# Mutational analysis of a nanobody interface with a Streptomyces recombinase family protein

The binder covers a mixed surface on a Streptomyces recombinase family protein. This surface comprises a proline-containing loop near the N-terminus, several helix ends with exposed backbone, and neighboring strands. The binder is a 118-residue nanobody, and both chains are numbered sequentially rather than by an antibody scheme.

Target sequence: MRIPAQMRRHLPPSTAAYLRCYPYDAAGMPHHHWALDAYARHLNLPLPVVYFDNGRRVHRPEFKRLVRSVAGGQHDIVLIPGPWVFDLHAEQAEQRLRVLTVLGCQVVELPRPPW

Starting binder: QVQLQESGGGLVQAGGSLRLSCAASGTTFIILRMGWYRQAPGKEREFVATINSGGIAQYADSVKGRFTISRDNAKNTVYLQMNSLKPEDTAVYYCAVIVLRPVGSTYWGQGTQVTVSS

This is the structural model for those sequences.
Amino acid sequence: MRIPAQMRRHLPPSTAAYLRCYPYDAAGMPHHHWALDAYARHLNLPLPVVYFDNGRRVHRPEFKRLVRSVAGGQHDIVLIPGPWVFDLHAEQAEQRLRVLTVLGCQVVELPRPPW
Amino acid sequence: QVQLQESGGGLVQAGGSLRLSCAASGTTFIILRMGWYRQAPGKEREFVATINSGGIAQYADSVKGRFTISRDNAKNTVYLQMNSLKPEDTAVYYCAVIVLRPVGSTYWGQGTQVTVSS
């Protein structure tokens, strides 16, 4: 199987972000995008490639695309606003998080506000 | 700080093999990716191979099939097995390590010379 020979001669690593929007959380989505970008800059990481799933969809096509990208070596780190993006149930959220970490991708949650 | 110690370079005839090693040590950190780059005289530094903490490796086309990258997570060490060496593989080989803590940082080794004679 073929991976581009010159992935990028680059450091730092390619960064991803995963977002999921629920209908009554739509107003908060621009804030989450801004926070992810700001935090990536704070960590001295490239601006994230954003994978976004509509919360009404059960299939999570963007999560599947993220997993494929990580399996191909595209991302070393995934930023998330919170584990609820993976699932509202903690056990299912942990399962999805583990899929990424087993593939060698670090999952990092945005810090809580200090107040 | 992360400190990198490279070893294994040297002189070898075309068709031969060498194995490079790079050990990372220092304060506590999370290693995201380890890799090898090389620079021949008069040329820009170029990518050779990388490997993430899960063992997923990627290679430059020019070395695919001849070089194998691997890592020992317990020792924070990355290896580059170089087989079927060619004169054009002659370069200084640099280990690179990407860590996260507190911020994303890249550390480079001092380089080890690999010379392939015809």

All structures and binding changes are computational predictions, unconfirmed by measurement. Each step mutates the parent sequence, meaning the best design up to that point.

## CDR1 and CDR2 contacts

In step 1, the binder bearing L32S in CDR1 and N52S in CDR2 is predicted to underperform the parent sequence by a wide margin. In the parent, Leu32 rests against target Pro13, and Asn52 hydrogen-bonds to the backbone of target Leu103. Serine may be too short for either role, but the variant has no reliable modelled placement.

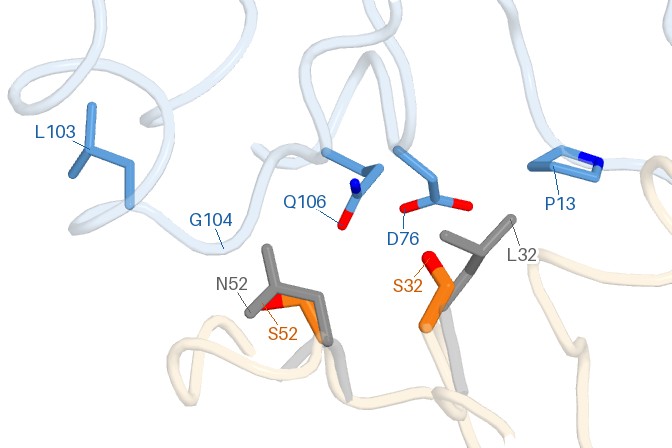
L32S and N52S are overlaid on the parent pose near target Pro13 and Leu103, with old side chains gray, new ones orange and target residues blue. The close-ups each come from a single predicted structure, whose polar contacts are dashed; some don't hold up in repeat predictions, and the text doesn't count them.

Step 2 combines R33F (CDR1), N52T (CDR2), and A96Y and I98L (CDR3), producing much weaker predicted binding. The binding mode becomes uncertain. Phenylalanine cannot reproduce Arg33's salt bridge to target Asp76 or its hydrogen bond to the target's Gly73 backbone. Asn52 and Ile98, which lies against target Leu11 and Pro13, also change, as does the noncontacting Ala96, so no single mutation can be blamed.

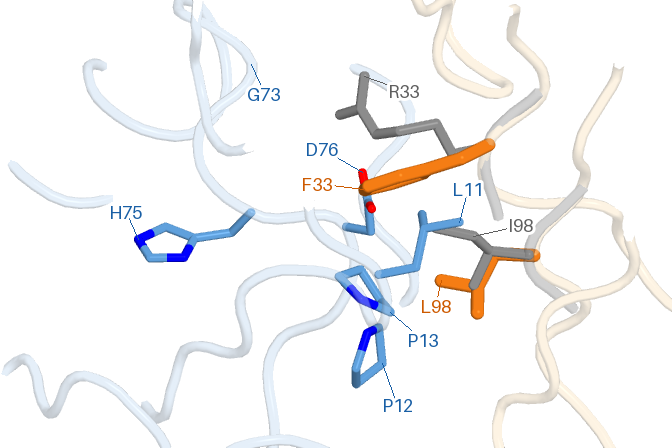
R33F and I98L are overlaid on the parent pose beside target Leu11, Pro13, Gly73 and Asp76.

For G54A and I56Q, both in CDR2, the computed binding outlook in step 3 is strongly negative. Binder Gly54 only grazes target Val102, Leu103 and Gly104, while Ile56 covers target Ala71 and Leu103. A polar glutamine may suit that nonpolar patch poorly, although the pair is not separated and the complex is unresolved.

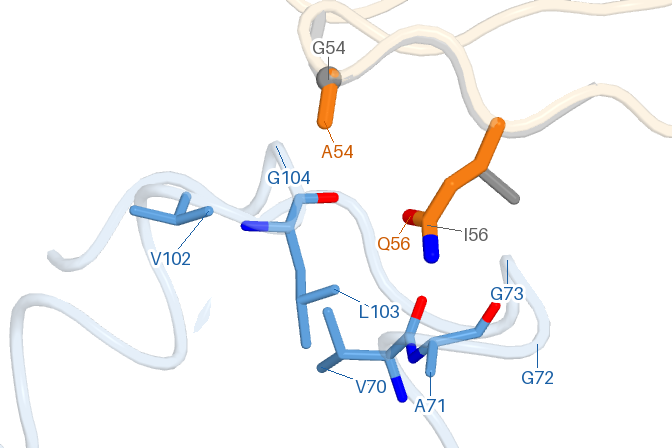
G54A and I56Q are overlaid on the parent pose near target Ala71, Val102, Leu103 and Gly104.

In step 4, the R33S form of the binder is expected to grip the target far less tightly. No dependable pose emerges. Serine lacks the charge and reach with which Arg33 engages target Asp76 and Gly73, and this single mutation suggests that the interface depends on those contacts.

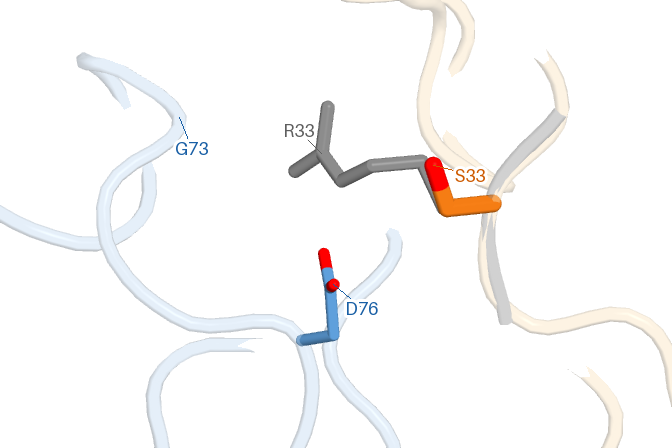
R33S is overlaid on the parent pose facing target Gly73 and Asp76.

R33G, in step 5, is a large predicted loss for binding. Glycine removes the side chain altogether, leaving nothing to pair with target Asp76, and the placement is again uncertain. Added flexibility in CDR1 may contribute, but the missing arginine contacts would explain both this result and the serine one.

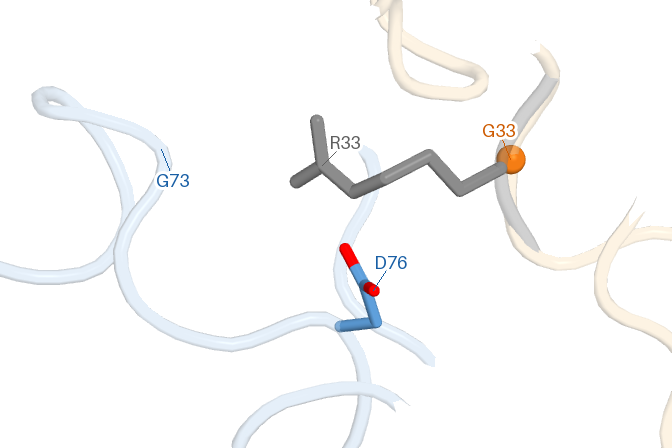
R33G is overlaid on the parent pose near target Gly73 and Asp76.

Step 6 evaluates N52H, and the computed call is strongly unfavorable. Histidine can form hydrogen bonds, but its bulkier ring may not match the geometry of the asparagine amide at the backbone of target Leu103. The model cannot settle on a binding mode.

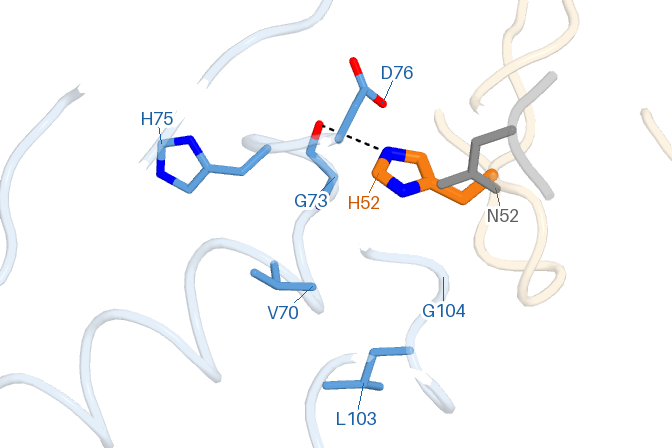
N52H is shown among target Val70, Gly73, Leu103 and Gly104.

## CDR3 and the neighboring loops

In step 7, the binder bearing V103Y in CDR3 is predicted to underperform the parent sequence. Val103 sits against target Leu43 and Asn44, where a helix ends. The much larger tyrosine may fit this spot poorly, though its position cannot be established.

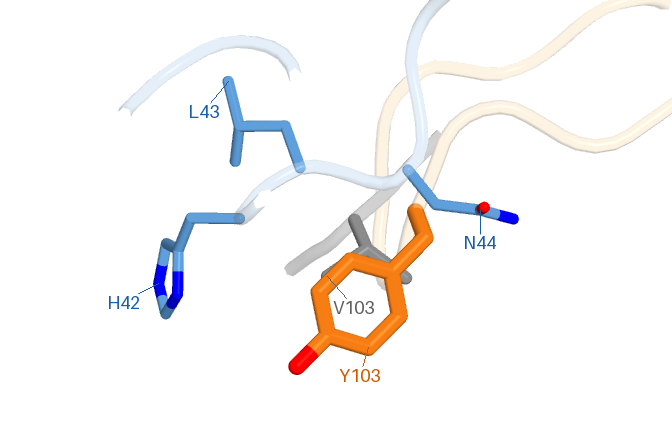
V103Y is shown beside target His42, Leu43 and Asn44.

T106Y, also in CDR3, produces weaker predicted binding in step 8. Binder Thr106 makes only glancing contact with target Leu11, and the tyrosine variant has no well-defined pose. So slight an original contact does not explain the decline.

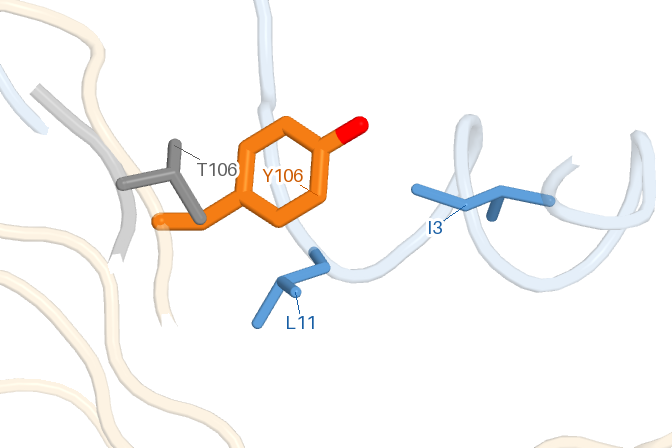
T106Y is shown near target Ile3 and Leu11.

Step 9 makes R33K and I56L together with G104N and T106S in CDR3, and the computed outlook is strongly negative. Lysine keeps the charge facing target Asp76 but lacks arginine's broad hydrogen-bonding group. The mutations also alter binder Gly104, whose backbone hydrogen-bonds to target Leu43 and Asn44. With the complex unresolved, their effects cannot be separated.

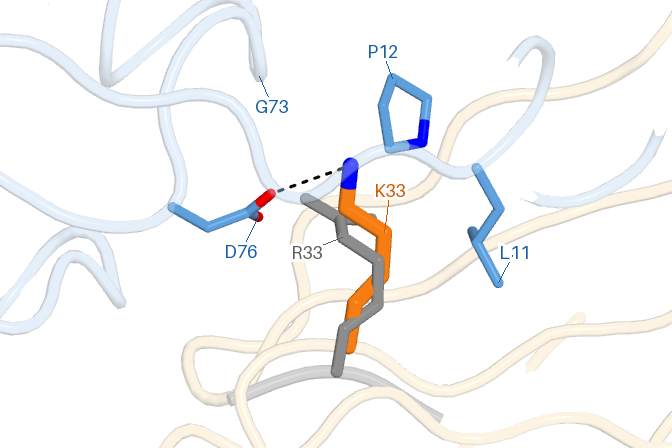
R33K is shown with target Leu11, Pro12, Gly73 and Asp76.

In step 10, the G54Y and G104P form is expected to grip the target far less tightly. Tyrosine adds considerable bulk beside target Val102 and Leu103, while proline removes a backbone NH where CDR3 meets target Leu43. Either could account for the lack of a trustworthy pose.

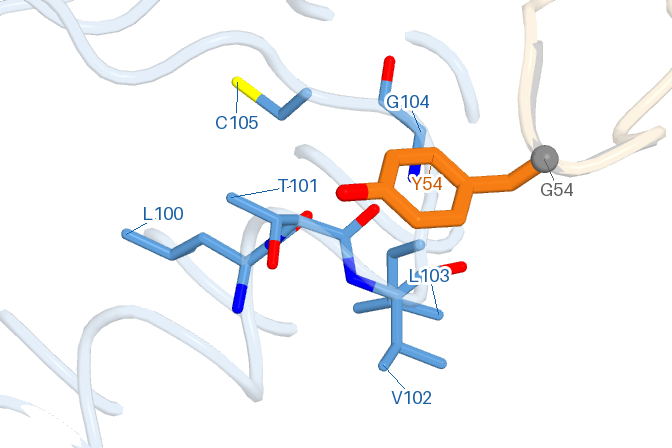
G54Y is overlaid on the parent pose near target Val102, Leu103 and Gly104.

Y59F in CDR2 with I98Y in CDR3 is a predicted gain for binding in step 11. Position 59 has no stable target contact before or after. Tyr98 lies against target Pro12, where isoleucine met Leu11 and Pro13, and binder Arg33 now also reaches Leu11. Aromatic rings pair well with proline, making Tyr98 the plausible but unisolated cause. Both mutations are carried forward.

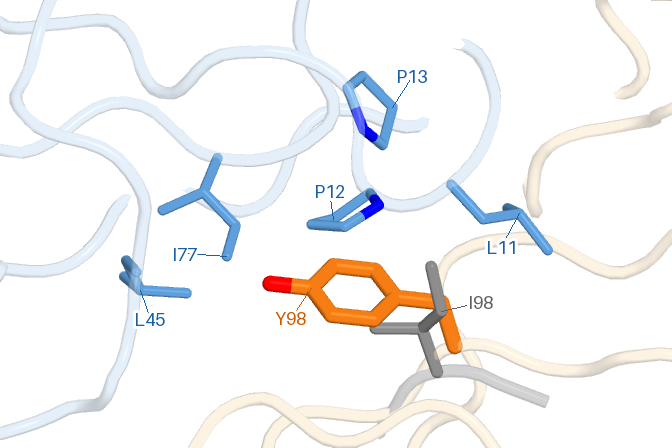
I98Y is shown beside target Leu11, Pro12 and Pro13.

Step 12 evaluates R33Y, I56L, Y98V and T106K, and the computed call is strongly unfavorable. The variant gives up both the charge opposite target Asp76 and the ring against target Pro12, and it cannot be placed with confidence. Losing Arg33 may be sufficient, given the earlier single mutations there.

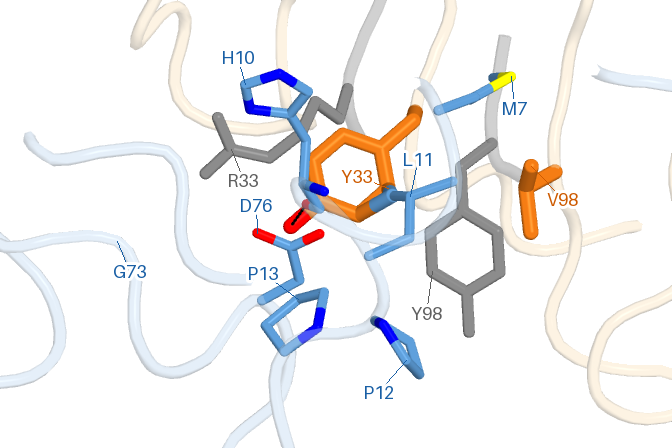
R33Y and Y98V are shown near target Leu11, Pro12, Gly73 and Asp76.

## CDR2 at the target's helix ends

In step 13, the binder bearing I56L alone is predicted to underperform the parent sequence. Leucine keeps the contact with target Ala71 but loses Leu103, and binder Leu32 loses a contact with target Ile77. Because the two side chains are isomers, shape appears to matter here beyond hydrophobicity.

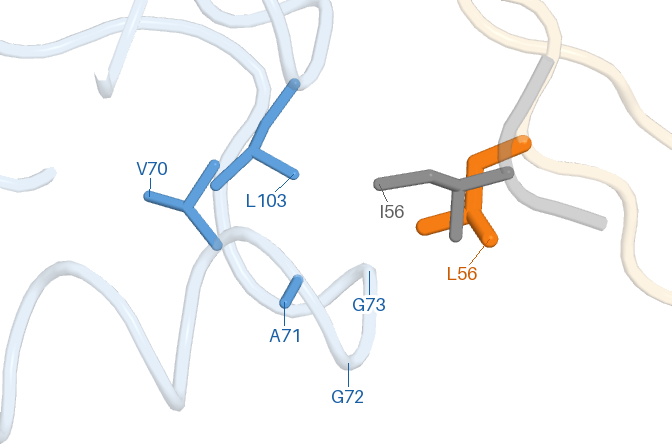
I56L is shown with target Ala71 and Leu103.

N52F with Q58Y, both in CDR2, produces much weaker predicted binding in step 14. In the parent, Asn52 and Gln58 hydrogen-bond to the backbone of target Leu103 and Gly72, respectively. Large rings are probably poor substitutes for these amides, and no credible pose is found.

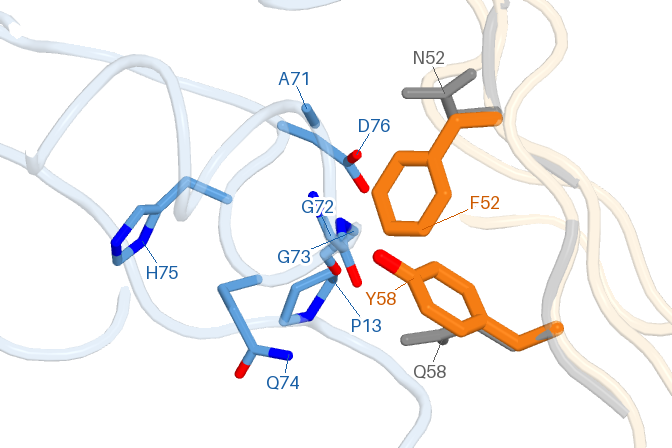
N52F and Q58Y are overlaid on the parent pose near target Gly72, Gly73 and Asp76.

## The helix–strand surface and adjoining contacts

For L100F in CDR3, the computed binding outlook in step 15 is positive. In the current parent, binder Leu100 touches target Leu43 and Leu45. Phenylalanine retains both and extends to Ile77, Gln106 and Val108 on the target's strands, suggesting that the ring covers this largely hydrophobic surface more fully. The mutation is carried forward.

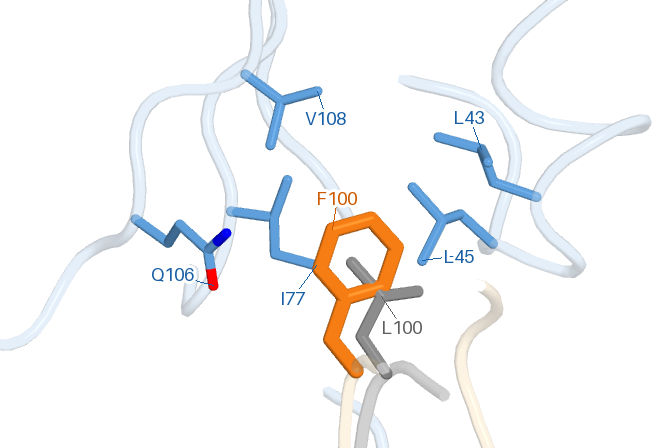
L100F is shown among target Leu43, Leu45, Ile77, Gln106 and Val108.

In step 16, the form with G54V and Q58N in CDR2 and R101N and G104A in CDR3 is expected to grip the target more tightly. Val54 turns a marginal contact into packing against target Leu103 and Gly104. Asn58 preserves the hydrogen bond to target Gly72 but leaves Gly73, and Asn101 gives up a faint contact with target Gln106. Ala104 keeps the backbone hydrogen bonds to target Leu43 and Asn44 and adds contact with Leu45.

Elsewhere, Tyr98 gains target Pro13, Phe100 loses target Leu45, and Ser53 loses its hydrogen bond to target Gly104. The added nonpolar contact may outweigh these losses, but no mutation is isolated. All four enter the parent sequence.

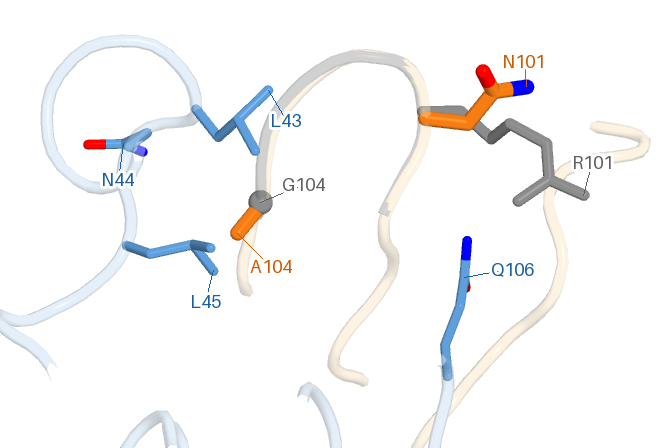
G104A and R101N are shown near target Leu43, Asn44, Leu45 and Gln106.

Y98H, in step 17, is predicted to be roughly binding-neutral. Tyr98 by now touches target Leu11, Pro12, Pro13 and Asp76. Histidine keeps Leu11 and Pro12, loses Pro13 and hydrogen-bonds to Asp76. Phe100 also regains target Leu45, and framework Trp108 meets target Ile3. These changes appear to balance, and the parent retains tyrosine.

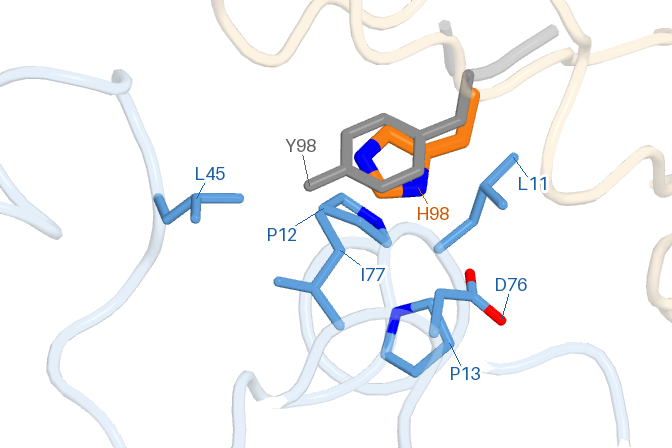
Y98H is shown with target Leu11, Pro12, Pro13 and Asp76.

Step 18 evaluates A104P, and the computed call is strongly unfavorable. Proline touches target Leu45 and Ile77 but loses the backbone hydrogen bonds to Leu43 and Asn44, probably because it lacks an NH and constrains the loop. The disruption spreads: Arg33 loses its bond to target Gly73, Ile56 leaves target Ala71, and Tyr98 leaves target Leu11.

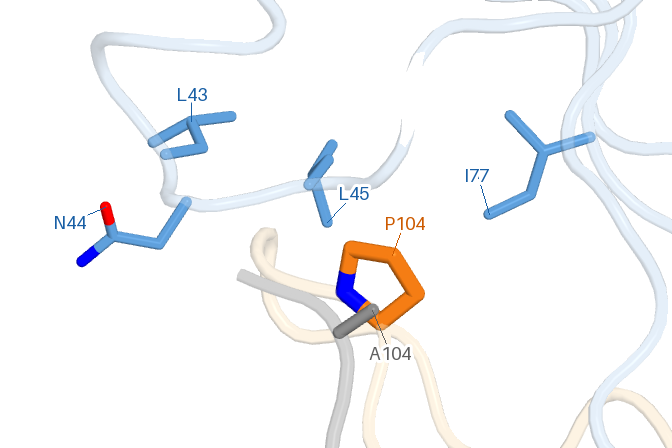
A104P is shown beside target Leu43, Asn44, Leu45 and Ile77.

In step 19, the binder bearing N52R and F100I is predicted to fall far below the parent sequence. A long, charged side chain replaces the amide bonded to target Leu103, and a smaller one replaces the ring spanning target Leu43 and the strands. Either could be responsible, and the binding mode is undetermined.

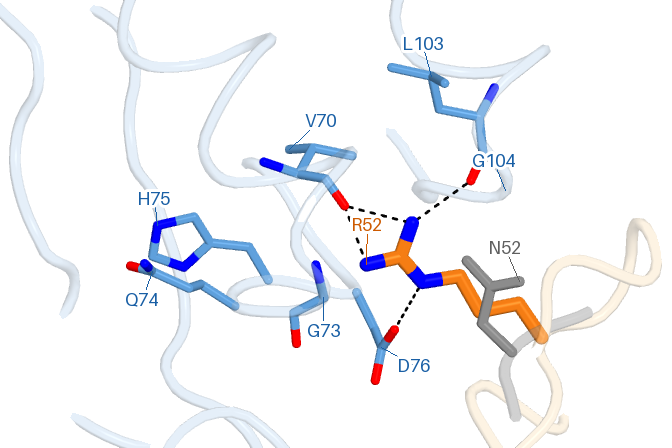
N52R is shown among target Gly73, Asp76, Leu103 and Gly104.

## The resulting design

The best design comes from step 16 and carries G54V, Q58N, Y59F, I98Y, L100F, R101N and G104A. Its predicted binding is far better than that of the starting binder, and its interface is modelled with confidence. Framework residues Tyr37 and Phe47 also contact target His10, with Tyr37 hydrogen-bonding to the target's Leu11 backbone.

Final binder: QVQLQESGGGLVQAGGSLRLSCAASGTTFIILRMGWYRQAPGKEREFVATINSVGIANFADSVKGRFTISRDNAKNTVYLQMNSLKPEDTAVYYCAVYVFNPVASTYWGQGTQVTVSS

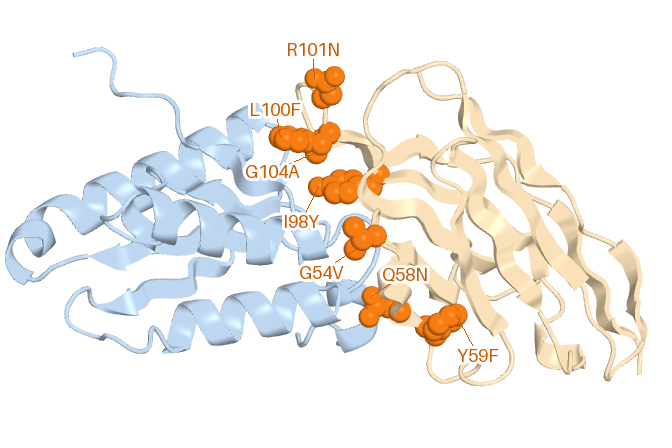
The final complex shows the target in pale blue, the binder in pale orange and the side chains that differ from the start as orange spheres.

## What the target favors

The predictions favor keeping the binder's polar anchors: Arg33 against target Asp76 and Gly73, and Asn52 against the target's Leu103 backbone. Every variant replacing either fares much worse, although only R33S, R33G and N52H are tested alone. An amide at binder position 58 maintains the bond to target Gly72, and glycine or alanine at 104 preserves the backbone bonds to target Leu43 and Asn44.

Around these anchors, the predictions favor closely fitted packing. Phenylalanine at binder position 100 spans the helix–strand surface, tyrosine or histidine at 98 suits the target's Leu11–Pro13 loop, and isoleucine at 56 bridges target Ala71 and Leu103. Val54 and Ala104 add nonpolar contact, with support only as part of a group. Substitutions to avoid, on the same computed evidence, include proline at binder position 104, leucine at 56, and tyrosine at 103 or 106.